# Designing a minibinder for a Streptomyces bulb-type lectin domain

The target is a bulb-type lectin domain-containing protein from Streptomyces.

Target sequence: MTSKPKGKLMRTLMVGAAVLASLTLTTSAHAAAGSDHLNAGEALYPGQSISNETASGLTTLTMQDNGDLVLQASDGRVCWHSNTTTGFYAIYQSDDNFVVYDQGNHPVWASGTQGDGGDTTNVNMYGQVWVGEDEITGGYCVQ

Starting binder sequence: MTPLEAFRNARRQLKAAGMADVYLKRMEPDIVELKARPAGSDAPPESFIFRFEGDRPPVLIARR

Computed backbone of the complex, before any changes:
């Protein structure tokens, strides 16, 4: 199993990162503060997250500035990550796919859940990430 | 029915009842709690708690 997107992921994205971050400040679709979910068309931009309280504290899914989409338990342990270095935003799409795109809008990771049915992606009280009706992280991100 | 099958069924029930933006909040051996809001609404999501047993469809037991 590979989380790496196809072909065009070989392109270097270093040059535009800081400038594009400035240009995307005013997007109309982003996660609400304190939210546990993204609706269709909503995205996490660098530094943004969704989270939920679990038995062991707050579990957080973050689009990190380093290009990785990362699920962390309250103690900072990484439970799951997209393992990407060039990701810029993570968006839940109306086709039920959850996708990390680079600054050139090329997919660098996807949940692969398109067409499986669903309305959101979320972090639940067990520290699992669900994309629509599919649990994608394979475990409980608690402790 | 498994909790996952209950979630899928309960989601379809809510969609048929005019709800949207449905997601799983809580999953237990006999309970699924879904969040949803009326289609086209900006309102905060509401909780819908379903109980399920055997092969019968989940039954809504609370809405809050």
């Amino acid at each position: 199993m590979t989380s790496k997107p196809k072909g065009k992921l070989m392109r270097t994205l270093m040059v535009g990162a800081a400038v594009l971050a400035s240009l995307t400040l005013t997007t109309s679709a982003h996660a609400a503060a304190g939210s546990d979910h993204l609706n269709a068309g909503e995205a996490l931009y660098p530094g943004q997250s969704i989270s939920n309280e679990t038995a062991s504290g707050l579990t957080t899914l973050t689009m990190q500035d380093n290009g990785d989409l990362v699920l962390q338990a309250s103690d900072g342990r990484v439970c799951w990550h997209s393992n990407t270095t060039t990701g810029f935003y993570a968006i839940y799409q109306s086709d039920d796919n959850f996708v990390v795109y680079d600054q050139g809008n090329h997919p660098v990771w996807a949940s692969g859940t398109q067409g499986d049915g669903g309305d959101t992606t979320n972090v639940n009280m067990y520290g699992q990430v669900w994309v629509g009706e599919d649990e994608i992280t394979g475990g409980y991100c608690v402790q | 029915m498994t909790p996952l099958e209950a979630f899928r069924n309960a989601r379809r029930q809510l969609k048929a009842a005019g709800m949207a933006d449905v997601y799983l909040k809580r999953m237990e051996p006999d309970i699924v709690e879904l969040k949803a809001r009326p289609a086209g609404s900006d309102a905060p999501p509401e909780s819908f708690i379903f109980r399920f047993e055997g092969d019968r469809p989940p039954v809504l037991i609370a809405r809050r």

All structures and binding effects described here are computed rather than measured.

## Tryptophan in place of Leu24

With tryptophan in place of the binder's Leu24, binding to the target probably deteriorates. In the parent, the best design so far, this leucine sits in the first strand, resting against the target's Trp130 while its backbone hydrogen-bonds to the target's Asn122. The candidate has no reliably modelled position on the target. A bulky indole ring may not fit where leucine does.

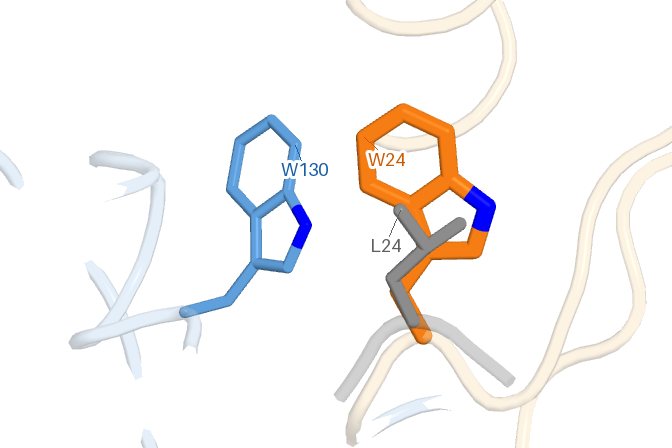
Tryptophan in place of Leu24 near the target's Trp130, with the old side chain gray, the new one orange and target residues blue. In every panel, a dashed line is a polar contact in that particular model; the text goes by what most predictions agree on, which may be fewer bonds.

## Glycine in place of Arg8, alanine in place of Arg26

In simulations of the complex, this candidate is predicted to bind less favorably than the parent. Arg8, on the binder's first helix, forms a salt bridge with the target's Glu133, and Arg26, on its first strand, lies against the target's Met125. Both long side chains are removed, and glycine can also loosen a helix. No dependable binding mode emerges, and either mutation could be responsible.

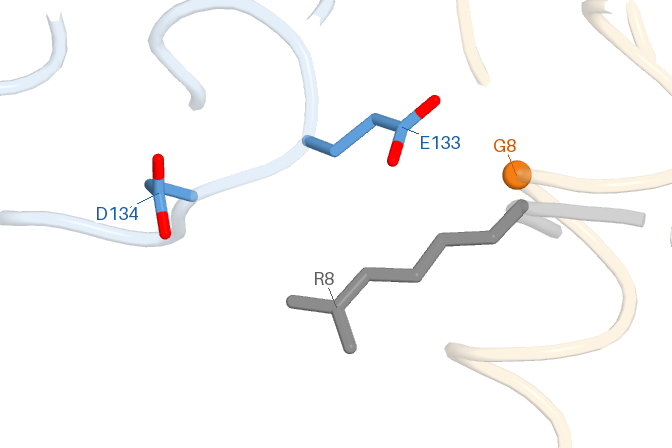
Glycine in place of Arg8, with the target's Glu133 and Asp134.

## Arginine in place of Lys15

There is reason to expect that arginine in place of Lys15 weakens binding. The lysine, on the binder's first helix, pairs with the target's Asp119. Arginine keeps the positive charge and could in principle do the same, yet the candidate's placement is uncertain. The contacts do not explain this result.

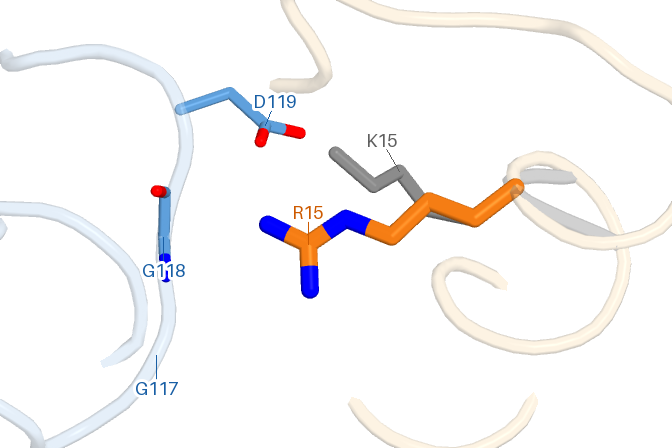
Arginine in place of Lys15, overlaid on the parent's pose beside the target's Gly117, Gly118 and Asp119.

## Asparagine in place of Tyr23

Were the binder to take on asparagine in place of Tyr23, the predicted result would be a loss of binding. This first-strand tyrosine hydrogen-bonds to the target's Asp36 and His37 and nestles against them, Thr120 and Asn122. Asparagine can also form hydrogen bonds, but probably lacks the reach and broad surface to span these residues. The model finds no convincing arrangement for the complex.

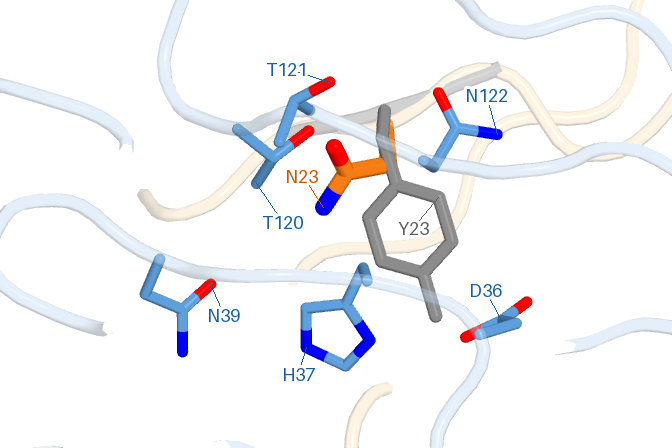
Asparagine in place of Tyr23, overlaid on the parent's pose near the target's Asp36, His37, Thr120 and Asn122.

## Tryptophan in place of Arg8

Owing to tryptophan in place of Arg8, the modelled complex weakens. Tryptophan offers plenty of surface for packing, but has no charge to pair with the target's Glu133, and the candidate does not dock reliably. Bulk appears to be no substitute for the salt bridge.

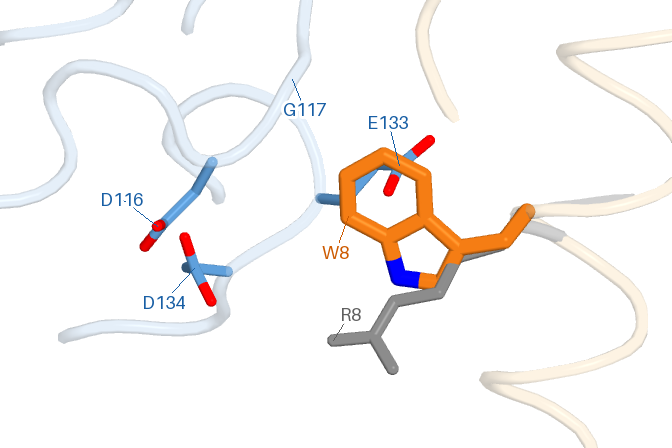
Tryptophan in place of Arg8, overlaid on the parent's pose near the target's Glu133 and Asp134.

## Glutamate in place of Met27

With glutamate in place of Met27, predicted recognition of the target is poorer than in the parent. The methionine, on the binder's first strand, joins Leu4, Phe7 and Leu24 in a hydrophobic cluster against the target's Trp130. The candidate's orientation is unresolved. A likely reason is that a carboxylate must give up favorable contacts with water to enter such nonpolar surroundings.

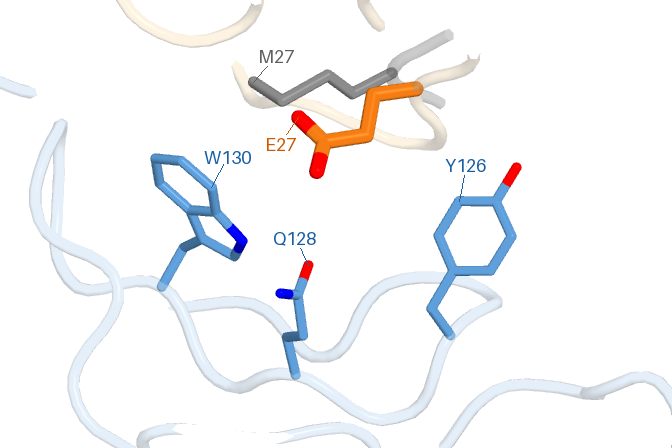
Glutamate in place of Met27, with the target's Tyr126, Gln128 and Trp130.

## Phenylalanine in place of Asp21

For the candidate with phenylalanine in place of Asp21, binding probably worsens. The aspartate lies in the loop leading into the binder's first strand and touches the target's Asn39. With phenylalanine, no well-defined complex is obtained. Aspartate is short and often helps shape turns, so a large ring may suit neither the loop nor its polar neighbor.

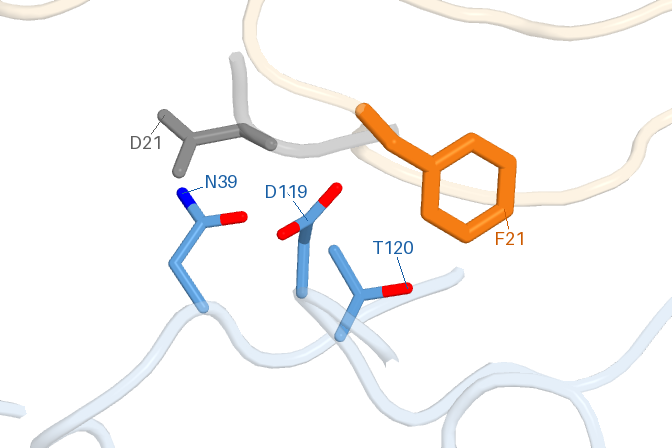
Phenylalanine in place of Asp21, overlaid on the parent's pose with the target's Asn39, Asp119 and Thr120.

## Phenylalanine in place of Arg11

In simulations, the candidate with phenylalanine in place of Arg11 is predicted to bind less favorably than the parent. From the binder's first helix, Arg11 forms salt bridges with the target's Asp119 and Glu133 and leans on Gly118. A neutral ring cannot pair with either acid, which plausibly explains why the candidate finds no secure position.

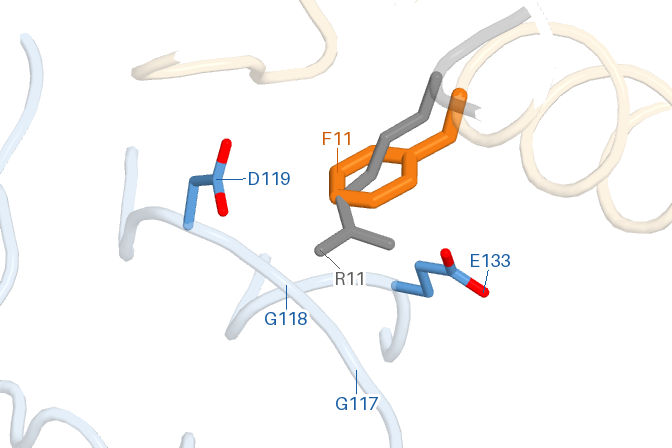
Phenylalanine in place of Arg11, with the target's Gly117, Gly118, Asp119 and Glu133.

## Alanine in place of Arg8

Alanine in place of Arg8 is expected to make binding weaker. Here too the modelled placement is unreliable. Alanine suits helices and is too small to crowd anything, so the simplest inference is that the arginine's contact with the target's Glu133 is itself valuable.

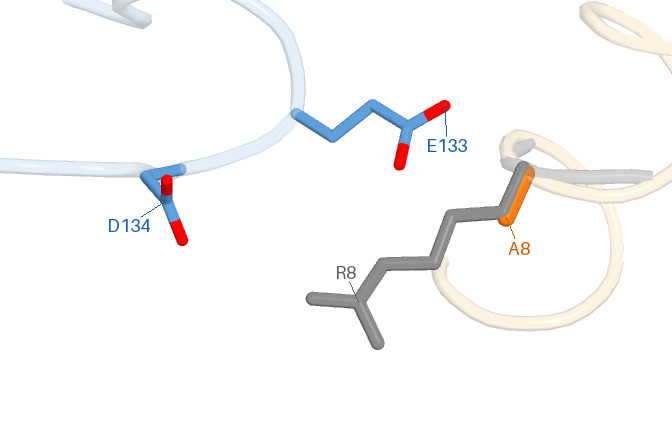
Alanine in place of Arg8, overlaid on the parent's pose beside the target's Glu133 and Asp134.

## Arginine in place of Lys15, methionine in place of Lys25

Were the binder to take on both mutations, the predicted result would be a large improvement in binding. Lys25, on the first strand, only grazes the target's Asn52, Asn124 and Met125. Methionine settles against these residues, and its backbone hydrogen-bonds to the backbone of Met125. A flexible, uncharged side chain may lie more comfortably here, letting the strand draw close.

The binder's Arg15 keeps the salt bridge to the target's Asp119. Its Arg11 trades packing on the target's Gly118 for a hydrogen bond to the backbone of Gly117. Its Asp21 gains a backbone hydrogen bond to Asp119, although this brings like charges together.

Arginine at position 15 did not help alone, but methionine is not tested alone, so the gain must be assigned to the pair. This candidate becomes the parent.

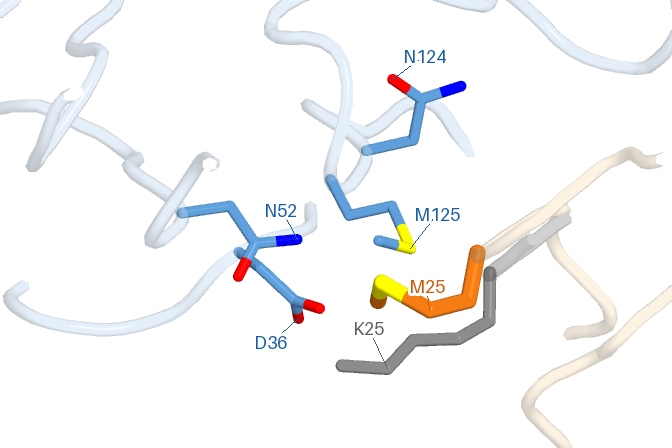
Methionine in place of Lys25, with the target's Asp36, Asn52, Asn124 and Met125.

## Isoleucine in place of Val22

Owing to isoleucine in place of Val22, the modelled complex strengthens. The backbone of this binder loop residue already hydrogen-bonds to the target's Asp119, and now reaches Thr120 as well. Isoleucine retains valine's branched shape and adds a carbon. Because the new bond comes from the backbone, the side chain probably acts indirectly, by adjusting how the loop sits. The mutation is carried forward into the new parent.

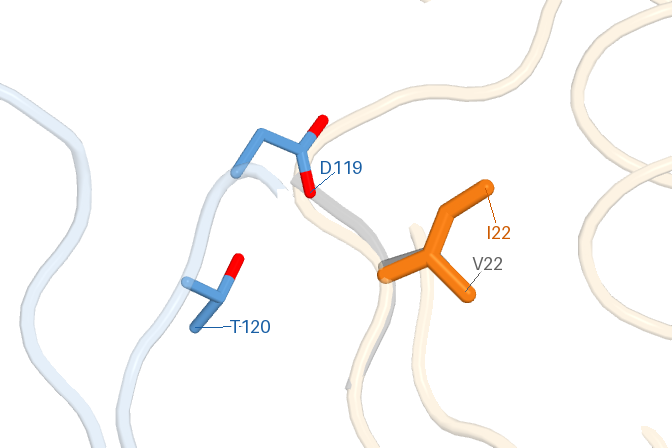
Isoleucine in place of Val22, with the target's Asp119 and Thr120.

## Lysine in place of Asp21

With lysine in place of Asp21, computed recognition of the target is poorer than in the parent. Lysine keeps the contact with the target's Asn39 and the backbone hydrogen bond to Asp119, and it removes the like-charge pairing, though without forming a salt bridge. The binder's Arg37 also gains a hydrogen bond to the target's His37. These contacts do not account for the decline. As with phenylalanine, the loop may simply prefer aspartate.

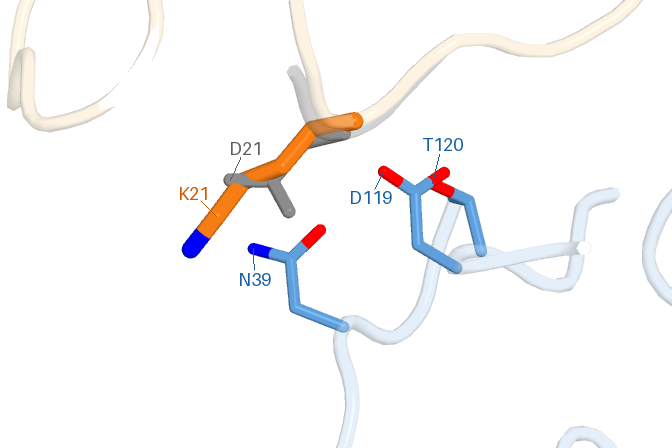
Lysine in place of Asp21, with the target's Asn39, Asp119 and Thr120.

## Tryptophan in place of Phe7, isoleucine in place of Leu24

For this candidate, binding probably deteriorates sharply. Phe7, on the binder's first helix, lies against the target's Trp130 and Glu133, whereas tryptophan touches Gly132 and Glu133 and leaves Trp130. Ile24 preserves leucine's contacts with the target's Asn122 and Trp130, and the binder's Glu28 gains a hydrogen bond to the target's Tyr126. A disturbed cluster around Trp130 is a plausible cause, but the effects of the two mutations cannot be separated.

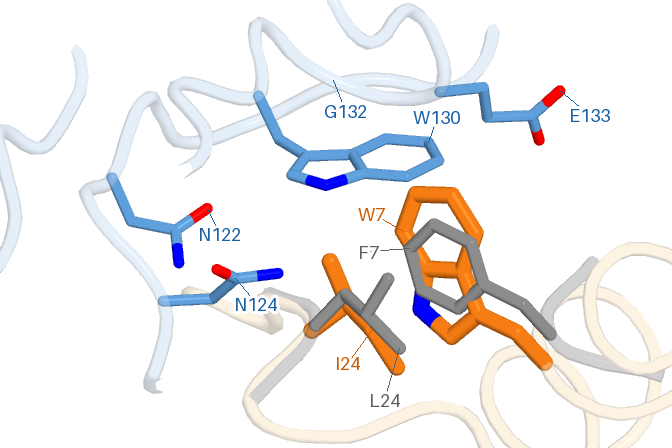
Tryptophan in place of Phe7 and isoleucine in place of Leu24, with the target's Asn122, Asn124, Trp130, Gly132 and Glu133.

## Serine in place of Tyr23

In simulations, the candidate with serine in place of Tyr23 is predicted to bind far less favorably than the parent, and it has no trustworthy pose. Serine keeps a hydroxyl group but holds it close to the backbone. As with asparagine, polarity seems insufficient without the ring that covers the target's Thr120 and Asn122 and extends toward Asp36 and His37.

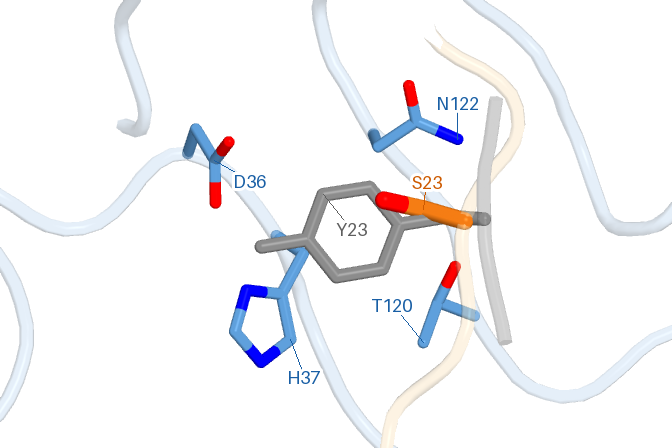
Serine in place of Tyr23, with the target's Asp36, His37, Thr120 and Asn122.

## Alanine in place of Arg8, leucine in place of Tyr23

There is reason to expect that these mutations make binding much weaker. Alanine gives up the salt bridge to the target's Glu133, while leucine offers nonpolar bulk but no side-chain hydrogen bonds for Asp36 and His37. The binder's position is left undetermined. Since alanine was already unfavorable alone, leucine's share of the loss is unknown.

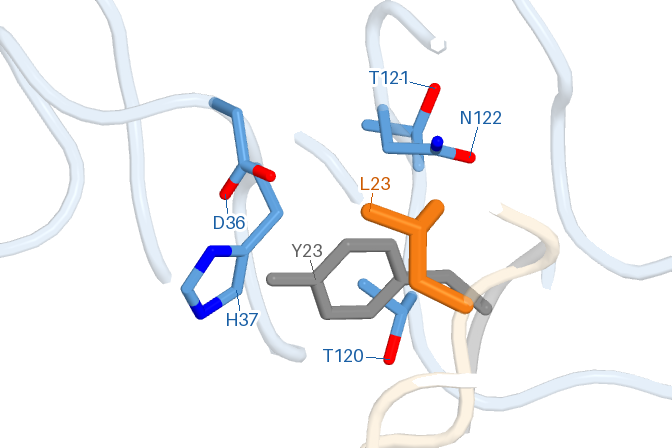
Leucine in place of Tyr23, overlaid on the parent's pose near the target's Asp36, His37, Thr120 and Asn122.

## Glutamate in place of Arg8, leucine in place of Arg26

Were the binder to take on these mutations, the predicted result would be a large loss of binding. Glutamate puts a negative charge where arginine paired with the target's Glu133, inviting repulsion. Leucine might pack against the target's Met125 as Arg26 does, but no credible complex is available to show this. The result agrees with the other mutations of Arg8 and leaves the importance of Arg26 open.

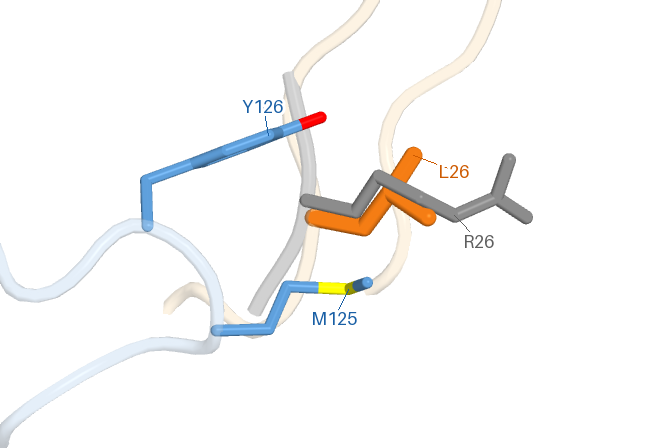
Leucine in place of Arg26, with the target's Met125 and Tyr126.

## Tyrosine in place of Ile22, alanine in place of Leu24

Owing to this pair of mutations, the modelled complex weakens greatly and loses its defined arrangement. Both positions make backbone hydrogen bonds in the parent, Ile22 to the target's Asp119 and Thr120, and Leu24 to Asn122. Tyrosine may displace the loop, and alanine is probably too short to cover the target's Trp130. Either or both could matter.

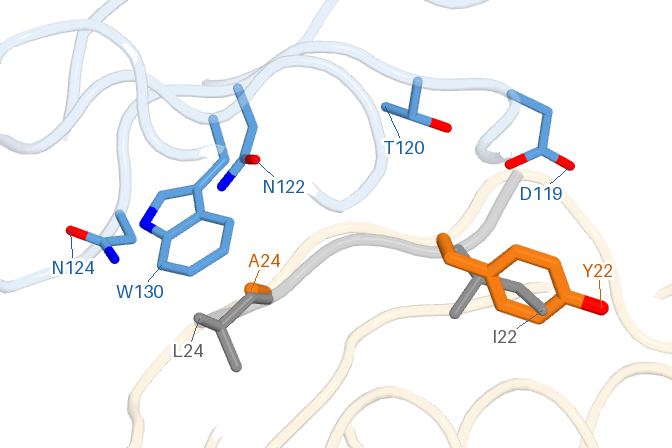
Tyrosine in place of Ile22 and alanine in place of Leu24, overlaid on the parent's pose with the target's Asp119, Thr120, Asn122 and Trp130.

## Lysine in place of Arg15, tryptophan in place of Met25

In this candidate, predicted recognition of the target is about equal to that of the parent. The restored lysine makes no lasting contact with the target, so its position's salt bridge to Asp119 is lost. The binder's Trp25 packs against the target's Asn52 and Met125 and keeps the backbone hydrogen bond to Met125, but no longer lies against Asn124. Position 25 thus appears to accept a large uncharged side chain, although the two mutations could offset each other. The parent is retained.

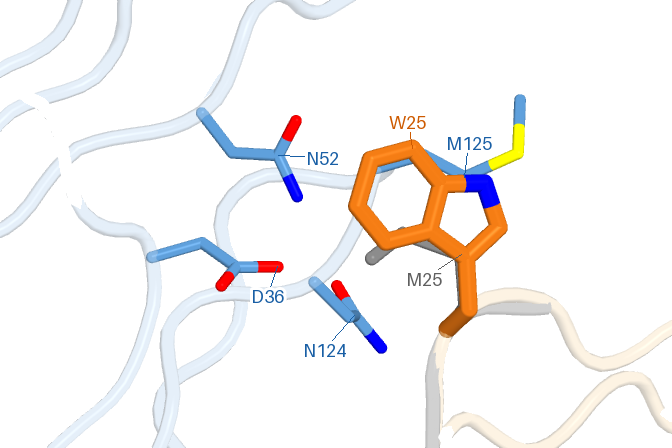
Tryptophan in place of Met25, with the target's Asp36, Asn52, Asn124 and Met125.

## The final design and what the target favors

The best design carries arginine in place of Lys15, isoleucine in place of Val22 and methionine in place of Lys25. It is predicted to bind far better than the starting binder, with a confidently modelled interface.

Final binder sequence: MTPLEAFRNARRQLRAAGMADIYLMRMEPDIVELKARPAGSDAPPESFIFRFEGDRPPVLIARR

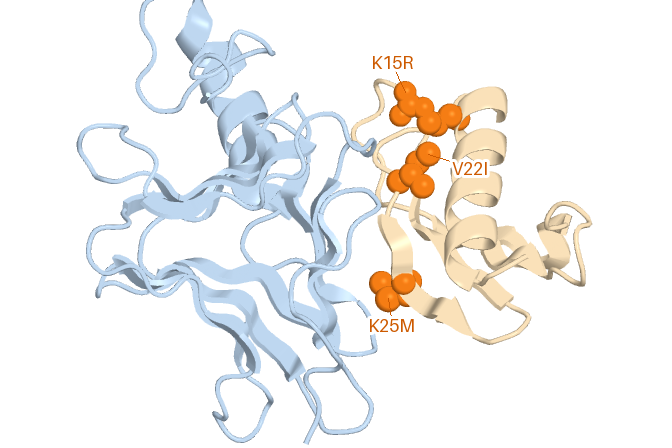
The final complex, with the target pale blue, the binder pale orange and the side chains that differ from the start as orange spheres.

The predictions favor a binder whose loop and first strand lie close to the target, with backbone hydrogen bonds from positions 21, 22, 24, 25 and 27 to the target's Asp119, Thr120, Asn122, Met125 and Tyr126. Along this stretch they prefer aspartate at 21, isoleucine at 22 and tyrosine at 23, where ring and hydroxyl together engage the target's Asp36 and His37. A sizable uncharged residue such as methionine appears to suit position 25, on evidence from paired mutations.

They also favor hydrophobic packing on the target's Trp130, supplied by the binder's Leu4, Phe7, Leu24 and Met27, and positive charge on the helix, where Arg8 and Arg11 pair with the target's Glu133 and Arg15 with Asp119. They argue against removing the charge at 8 or 11, putting a small polar residue at 23, enlarging position 24 to tryptophan, placing an acid at 27, or exchanging Asp21 for phenylalanine or lysine.